Engineer: The target is limonene-1,2-epoxide hydrolase from Streptomycetaceae: MQQTDARTVVTEYVTRLAAGERDAAIALFAEDATWTYPGNLELSRTWHGKQEIFGDFLGQVGTLFAPDGLPTLTLTHVLADGPQAVAEWTAVGKAANGAAYENHCLGVFTVENGLITAVREYLDTHHVAQTLLA

The starting minibinder has 91 residues: SSIFAAFARVLEEMAERGELDPSAAELLAGKIEKFAEKARELGLDSDEEVAKVFSSKRRFELFKIIRNSKGKSVEEAAEAIDAFREKVFGR

Modelled complex:
Amino acid sequence: MQQTDARTVVTEYVTRLAAGERDAAIALFAEDATWTYPGNLELSRTWHGKQEIFGDFLGQVGTLFAPDGLPTLTLTHVLADGPQAVAEWTAVGKAANGAAYENHCLGVFTVENGLITAVREYLDTHHVAQTLLA
Amino acid sequence: SSIFAAFARVLEEMAERGELDPSAAELLAGKIEKFAEKARELGLDSDEEVAKVFSSKRRFELFKIIRNSKGKSVEEAAEAIDAFREKVFGR
């Protein structure tokens, strides 16, 4: 049985999501995984399980962008230590109200048995408030 | 407006995944189009102007109404969308 390390799993997640391979990206998560969105915004909470993360959280994020401005994601760095990896990526798009959006994001991912079990995300929440949530 | 197109797309995706009948999704998308009609009646001619009325909080609320339409009759879902439109735009 081969175990896939945290760097490889997280790199694949961001790469597949950036390529629009949504189902392949979702498959890298444990069913009871968590995703913590930073700050004190409306979306700022810990989302529990794949249905909340990919159905509710990311579904609501999608309503914040113009249809022709869905964000382009670019993986910029990955660092790993044991079961954890830190990934940095950029997200560039257009808010539903027409404002230009660009954020430099970081996630601390925990990987167990080849699956992501937890993500803590960090980004410029002020920019989110001024563009996506305006 | 592109804001309302996002919600029609959510319905289309739900139908593609089998969460709604395609005919139900099409009917509910028609209810979403009435938001755009009302915005035009009120003179809201840009996405920026629409977003002032149809804030992110209201967009999240509509998203939840749409996601909750699976497991409801199409009539119940349509009534929820219509009621929300009246709440957002008033009379």

Where does it sit?

Analyst: It covers the target's helical stretch around Gly55 to Leu64, plus Leu133 and loop residues including Glu42, Leu43, Pro67, Ala96 and Asn97. Binder helix 4 makes most of the contacts, with help from helices 1 and 3. All structures and binding changes here are computational predictions, not observations.

Engineer: What does the binder swap S56N do? In helix 4, Ser56 rests against target Leu133 and hydrogen-bonds to its backbone.

Analyst: The design is predicted to bind much worse. Asparagine keeps the contact without the bond, and may be too large here. The start remains the parent, the best design so far, on which each step builds.

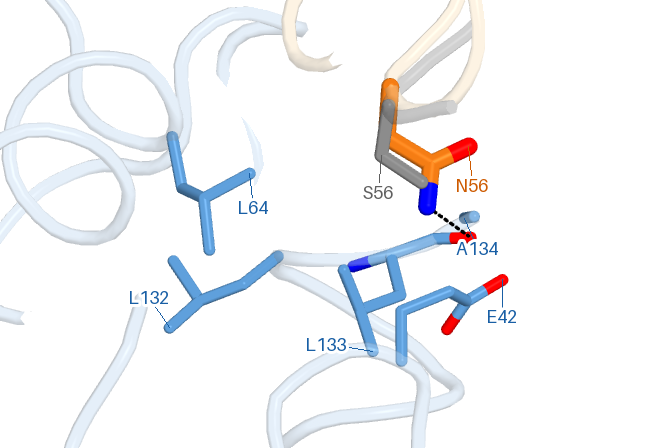
S56N near target Leu133, with the old side chain gray, the new one orange and target residues blue. Each close-up shows one of several predicted models, with close polar atoms joined by dashes; the description keeps to bonds found in a majority of the models.

Engineer: And F7S with F60Q? Binder Phe7, in helix 1, touches target Thr63. Binder Phe60, in helix 4, lies against target Glu42, Leu43, Gln60, Leu64 and Leu133.

Analyst: The modelled interface deteriorates sharply, and no reliable placement emerges. Losing hydrophobic surface is a likely cause, though either swap could be responsible.

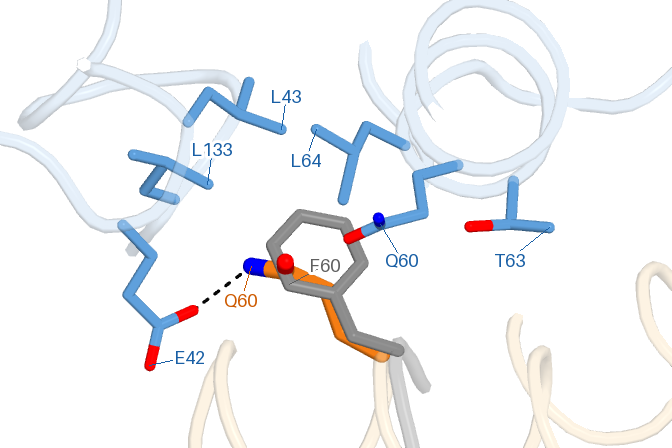
F60Q beside target Leu43, Leu64 and Leu133.

Engineer: What about F60Y in that same leucine patch, with I3M in helix 1, where the isoleucine meets target Ala96?

Analyst: The modelled interaction gets weaker. Methionine keeps that contact, but tyrosine retains only target Gln60, and binder Arg59 loses its hydrogen bond to the target's Thr63 backbone. The hydroxyl may suit the leucines poorly.

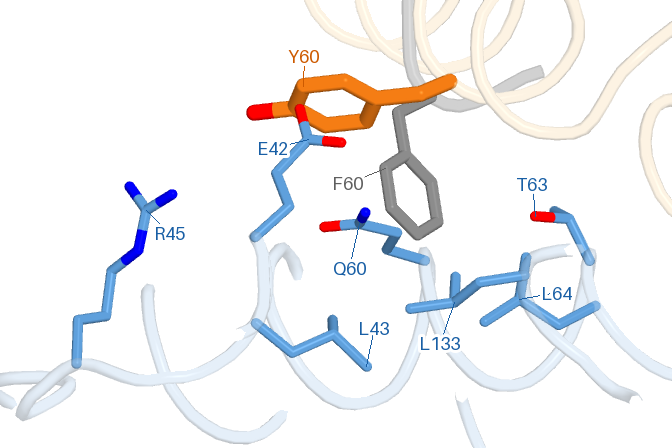
F60Y with target Leu43, Gln60 and Leu64.

Engineer: How about S56W with F63N? The serine bonds to target Leu133, while binder Phe63, also in helix 4, covers target Asp56, Gly59 and Gln60.

Analyst: This pair is predicted to bind worse. Tryptophan keeps the bond and reaches target Glu42, but binder Phe60 leaves target Leu133, and asparagine misses target Asp56. Crowding and the lost ring could both matter.

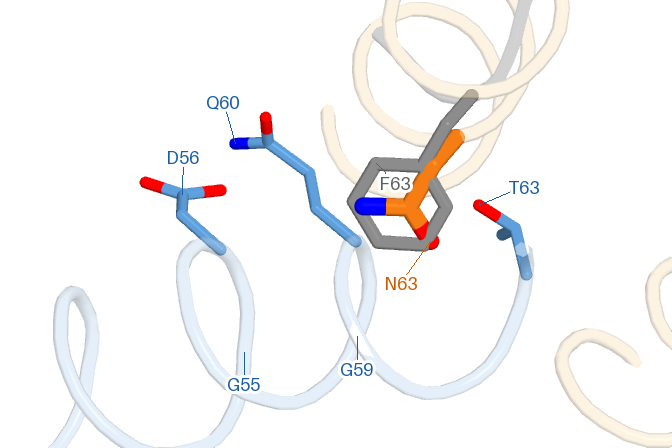
F63N facing target Asp56, Gly59 and Gln60.

Engineer: And R17F with R59K? Binder Arg17, in helix 1, sits near the like charge of target Arg22. Binder Arg59, in helix 4, makes that backbone bond to target Thr63.

Analyst: The modelled interface deteriorates. Phenylalanine meets target Arg22 and binder Glu19 bonds to target Gln51, but lysine only grazes the target. Losing arginine's hydrogen bond may outweigh those gains.

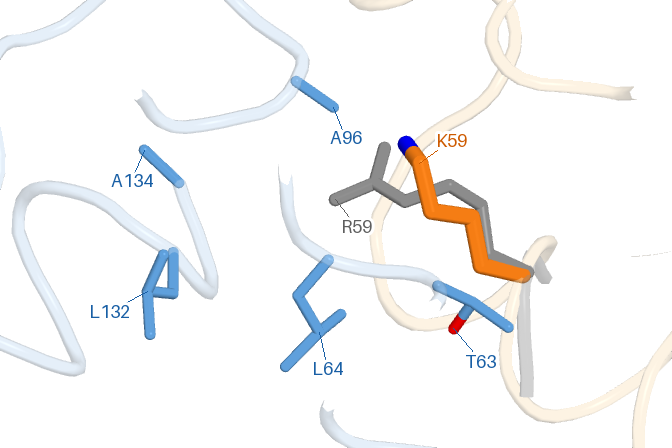
R59K near target Thr63, Leu64 and Ala96.

Engineer: What if S56Q replaces the serine at target Leu133, and R67K a helix 4 arginine that brushes target Gly55?

Analyst: The result is a weaker modelled interaction. Glutamine hydrogen-bonds to target Glu42 and lysine forms a salt bridge with target Asp56. However, target Leu133 loses both its backbone bond and its contact with binder Phe60, perhaps through crowding.

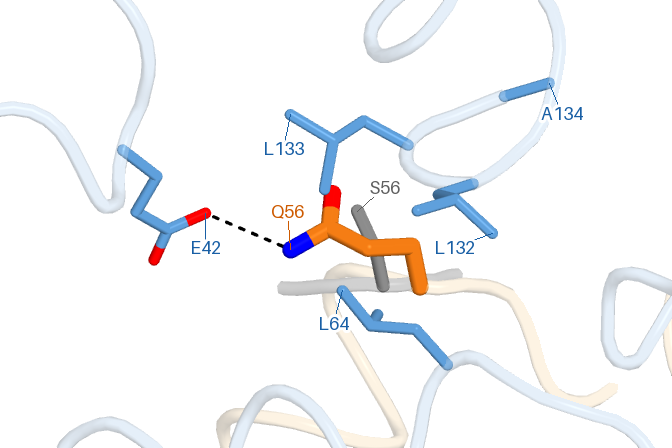
S56Q among target Glu42, Leu64 and Leu133.

Engineer: Does K57R matter? That helix 4 lysine just skims target Glu42.

Analyst: Predicted binding stays about level. Arginine finds no lasting partner, suggesting a peripheral position, and the swap is not kept.

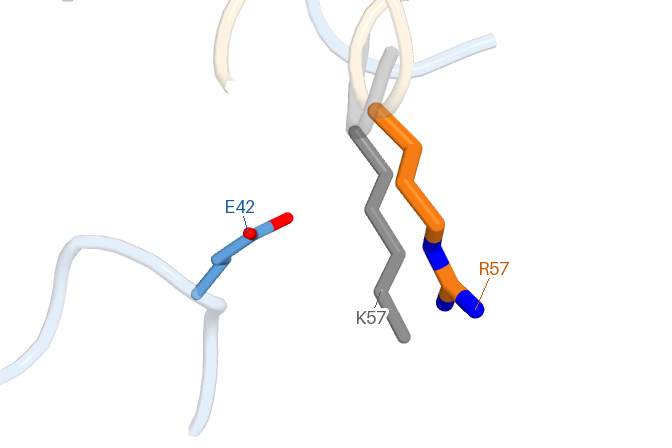
K57R beside target Glu42.

Engineer: What about D47H with F60I? Binder Asp47, in helix 3, lightly touches target Ala96 and Asn97, and the phenylalanine covers the leucine patch.

Analyst: The modelled interface is about as good as before, so the parent stays. Histidine reaches target Pro67, while isoleucine holds target Glu42 and Leu64. An aromatic ring seems dispensable at binder position 60.

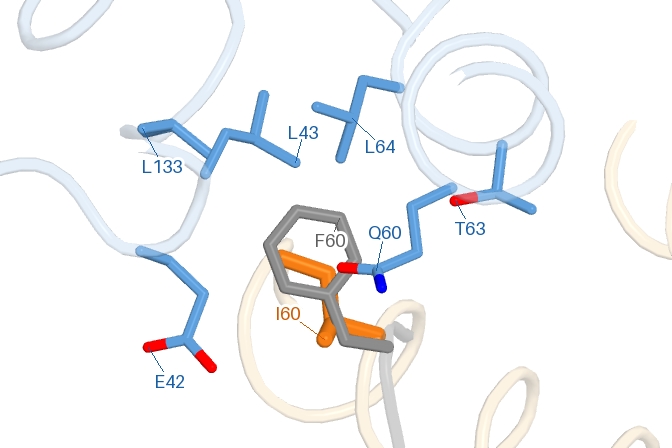
F60I with target Glu42 and Leu64.

Engineer: And R17E, reversing the charge near target Arg22?

Analyst: There is little change in predicted binding, and it is not carried forward. Glutamate makes no stable contact, so the original repulsion probably matters little.

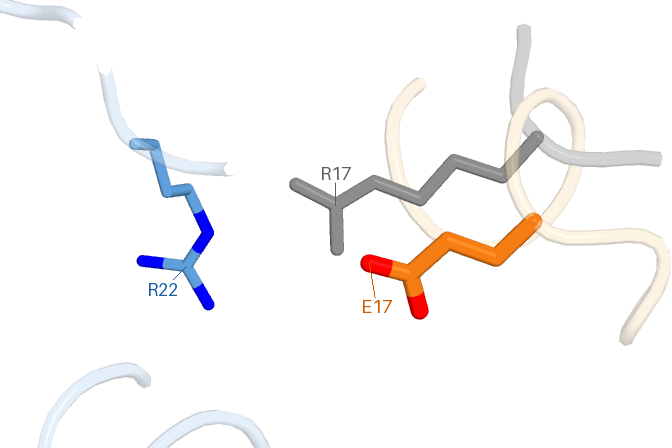
R17E near target Arg22.

Engineer: What happens with F60L and F63L, replacing the rings on the leucine patch and over target Gly59?

Analyst: The design is predicted to bind far worse, with no dependable docked arrangement. Since isoleucine is tolerated at binder position 60, losing the ring at 63 is a plausible cause, but this step cannot separate them.

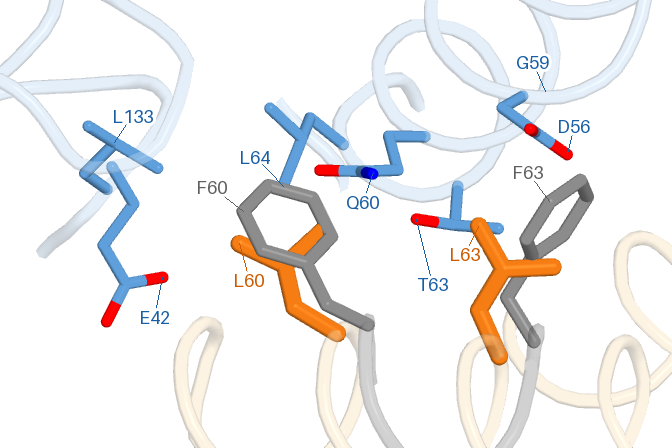
F60L and F63L with target Gly59, Gln60 and Leu64.

Engineer: And D47T with F60H? The aspartate skirts target Ala96 and Asn97, and the phenylalanine sits on the leucines.

Analyst: Here the modelled interaction weakens. Threonine meets target Ala96. Histidine hydrogen-bonds to target Gln60 but abandons the leucines, and binder Arg59 loses its bond. A polar ring seems a poor substitute.

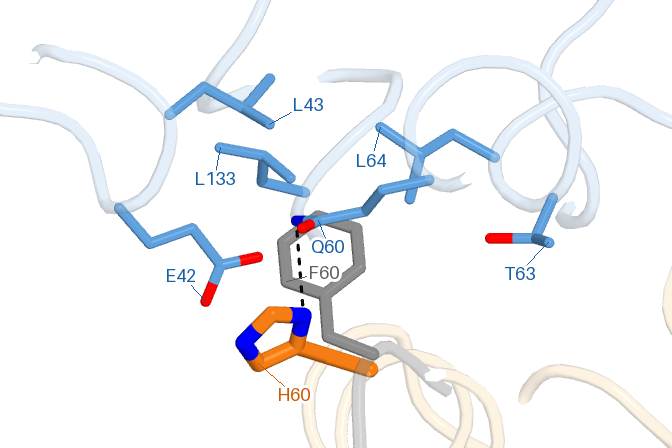
F60H near target Leu43, Gln60 and Leu64.

Engineer: How about S56A with F63Y? The serine bonds to target Leu133, and the phenylalanine spans target Asp56, Gly59 and Gln60.

Analyst: This design is predicted to bind better and becomes the parent. Alanine still touches target Leu133, without the bond. Tyrosine lies along target Gly59, Gln60 and Thr63 and hydrogen-bonds to the Gly55 backbone. Glycines leave a helix's backbone exposed, which may suit a flat ring with a hydroxyl, though either swap could contribute.

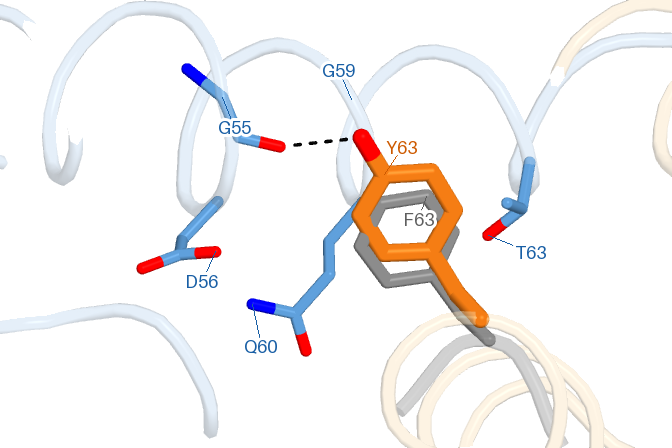
F63Y along target Gly55, Gly59, Gln60 and Thr63.

Engineer: What does A56L do to that alanine against target Leu133?

Analyst: The modelled interaction gets much weaker. Leucine adds target Glu42, but binder Arg59 loses its bond, and binder Glu48 and Ala51 leave target Asn97. Bulk here probably shifts the binder.

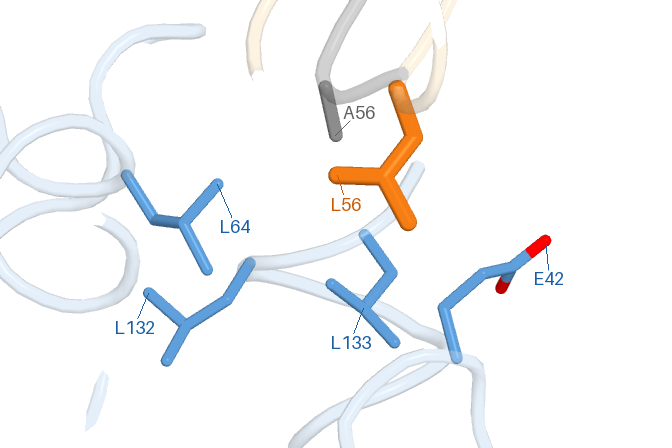
A56L beside target Glu42 and Leu133.

Engineer: And D47N alone? In this parent the aspartate grazes target Pro67 and Ala96.

Analyst: The modelled interface improves, and the swap joins the parent. Asparagine grazes the same residues, so the contacts do not explain the gain.

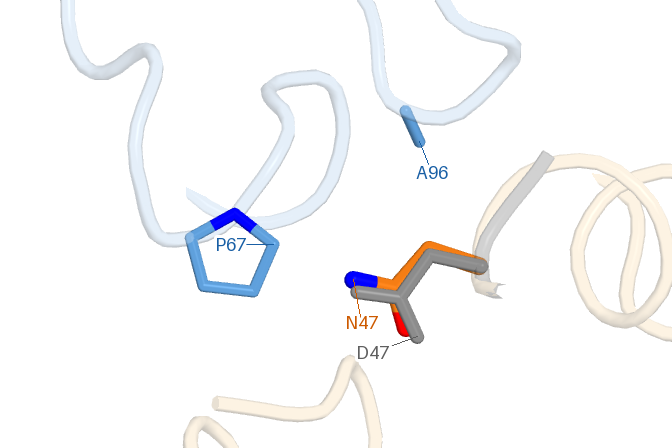
D47N near target Pro67 and Ala96.

Engineer: What about F60M with K64R? The phenylalanine still covers the leucine patch, and the helix 4 lysine hardly reaches target Gln60.

Analyst: The modelled interaction gets stronger, and both swaps carry forward. Methionine fits against target Glu42, Leu43, Gln60 and Leu64, while arginine leans on that Gln60 and hydrogen-bonds to it. Flexible hydrophobic packing, the new bond or both may be responsible.

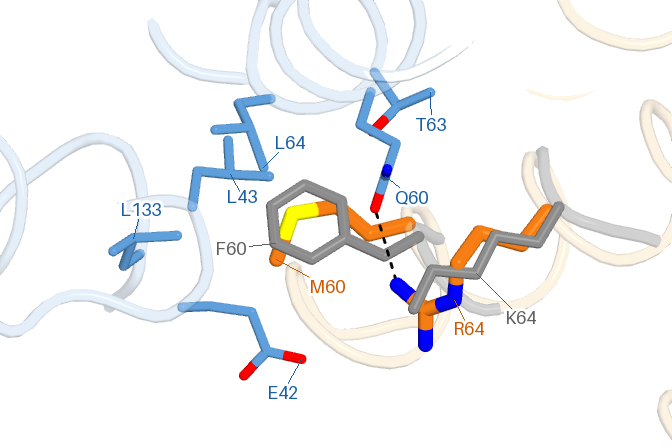
F60M and K64R with target Leu43, Gln60 and Leu64.

Engineer: And M60R, replacing that methionine on the patch, with S2E, at a loop serine brushing target Pro67?

Analyst: The modelled interface deteriorates greatly. Glutamate contacts the proline and the new arginine forms a salt bridge with target Glu42. But it misses target Leu43, and binder Arg64 lets go of target Gln60. Charge seems no replacement for hydrophobic fit.

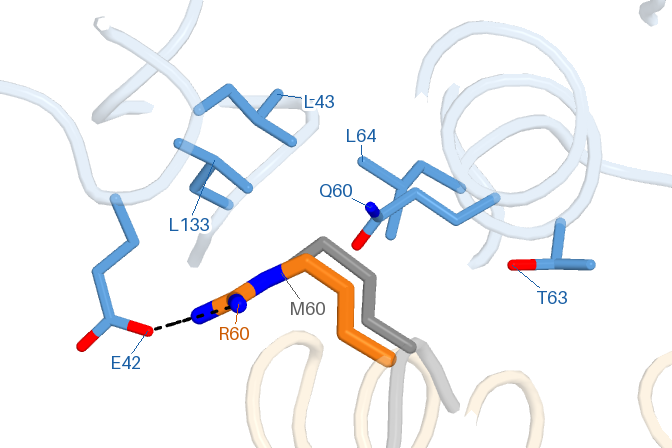
M60R among target Glu42, Leu43 and Gln60.

Engineer: What of P22E with E33R? Both are in helix 2, without persistent target contacts.

Analyst: Predicted binding is essentially unchanged, and the parent stands. Neither new residue engages the target, which probably explains it.

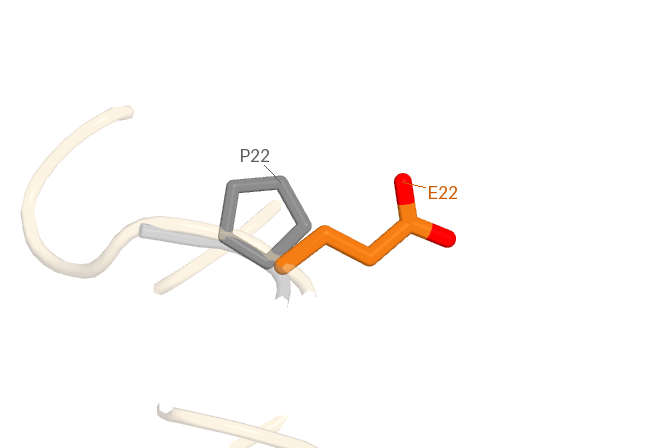
P22E, with no target residue close enough to draw.

Engineer: And S2M with Y63E? The serine skims target Pro67, while the tyrosine bonds to target Gly55 and lies along its helix.

Analyst: That pair is predicted to bind much worse. Methionine meets the proline, and glutamate keeps target Gly59, Gln60 and Thr63. The tyrosine's bond disappears, as does binder Arg64's, although binder Arg67 now bonds to target Gly55. Trading a ring for a negative charge near target Asp56 is the likelier problem.

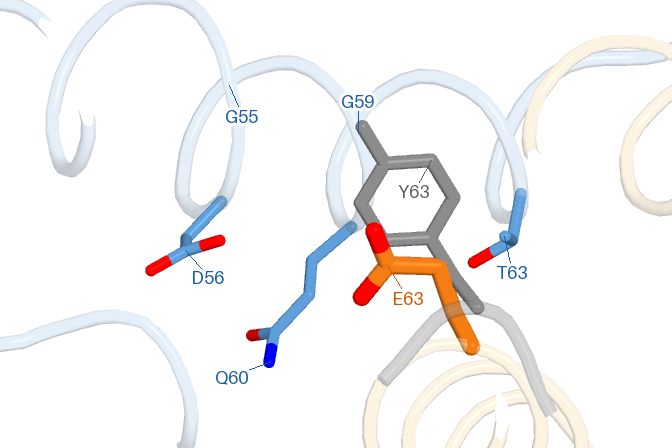
Y63E facing target Gly55, Asp56 and Gly59.

Engineer: How about F7Y with K34E? The phenylalanine touches target Thr63, and the helix 2 lysine has no regular target partner.

Analyst: The modelled interaction holds about steady, and neither swap is kept. Tyrosine makes the same contact and glutamate finds none, so the hydroxyl seems merely tolerated.

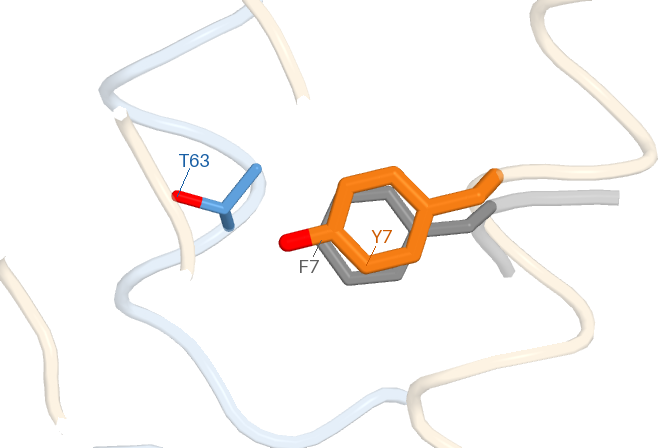
F7Y beside target Thr63.

Engineer: Which design comes out best?

Analyst: The one carrying D47N, S56A, F60M, F63Y and K64R. It is predicted to bind far better than the start, with a confidently modelled interface: SSIFAAFARVLEEMAERGELDPSAAELLAGKIEKFAEKARELGLDSNEEVAKVFSAKRRMELYRIIRNSKGKSVEEAAEAIDAFREKVFGR

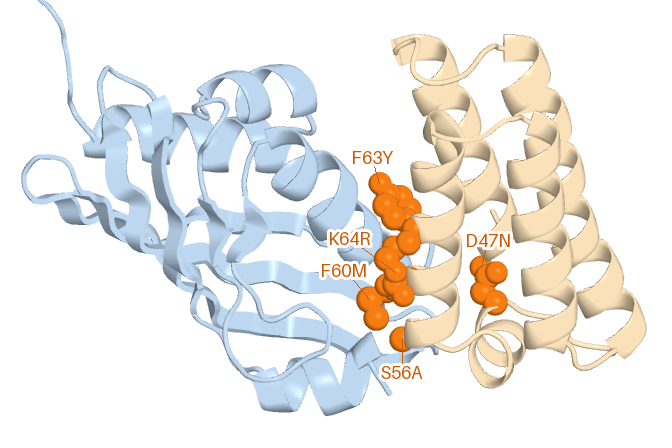
The final complex, with the target pale blue, the binder pale orange and side chains that differ from the start as orange spheres.

Engineer: So what does this target want from a binder?

Analyst: The predictions favor an interface carried by binder helix 4. They prefer a small residue at 56, against target Leu133, and a nonpolar one such as methionine at 60, over target Leu43 and Leu64. At binder position 63 they favor an aromatic ring, with tyrosine reaching the target's Gly55 backbone. Arginines at binder positions 59 and 64 supply hydrogen bonds to the target's Thr63 backbone and Gln60. Around the edge, binder Ile3, Phe7, Glu48 and Ala51 add contacts, and asparagine is preferred to aspartate at 47.

The predictions argue against bulk at binder position 56, polar or charged residues at 60, and removing the ring at 63, though the evidence for 60 and 63 comes entirely from paired swaps. They also disfavor gaining a salt bridge or hydrogen bond at the expense of the central hydrophobic packing.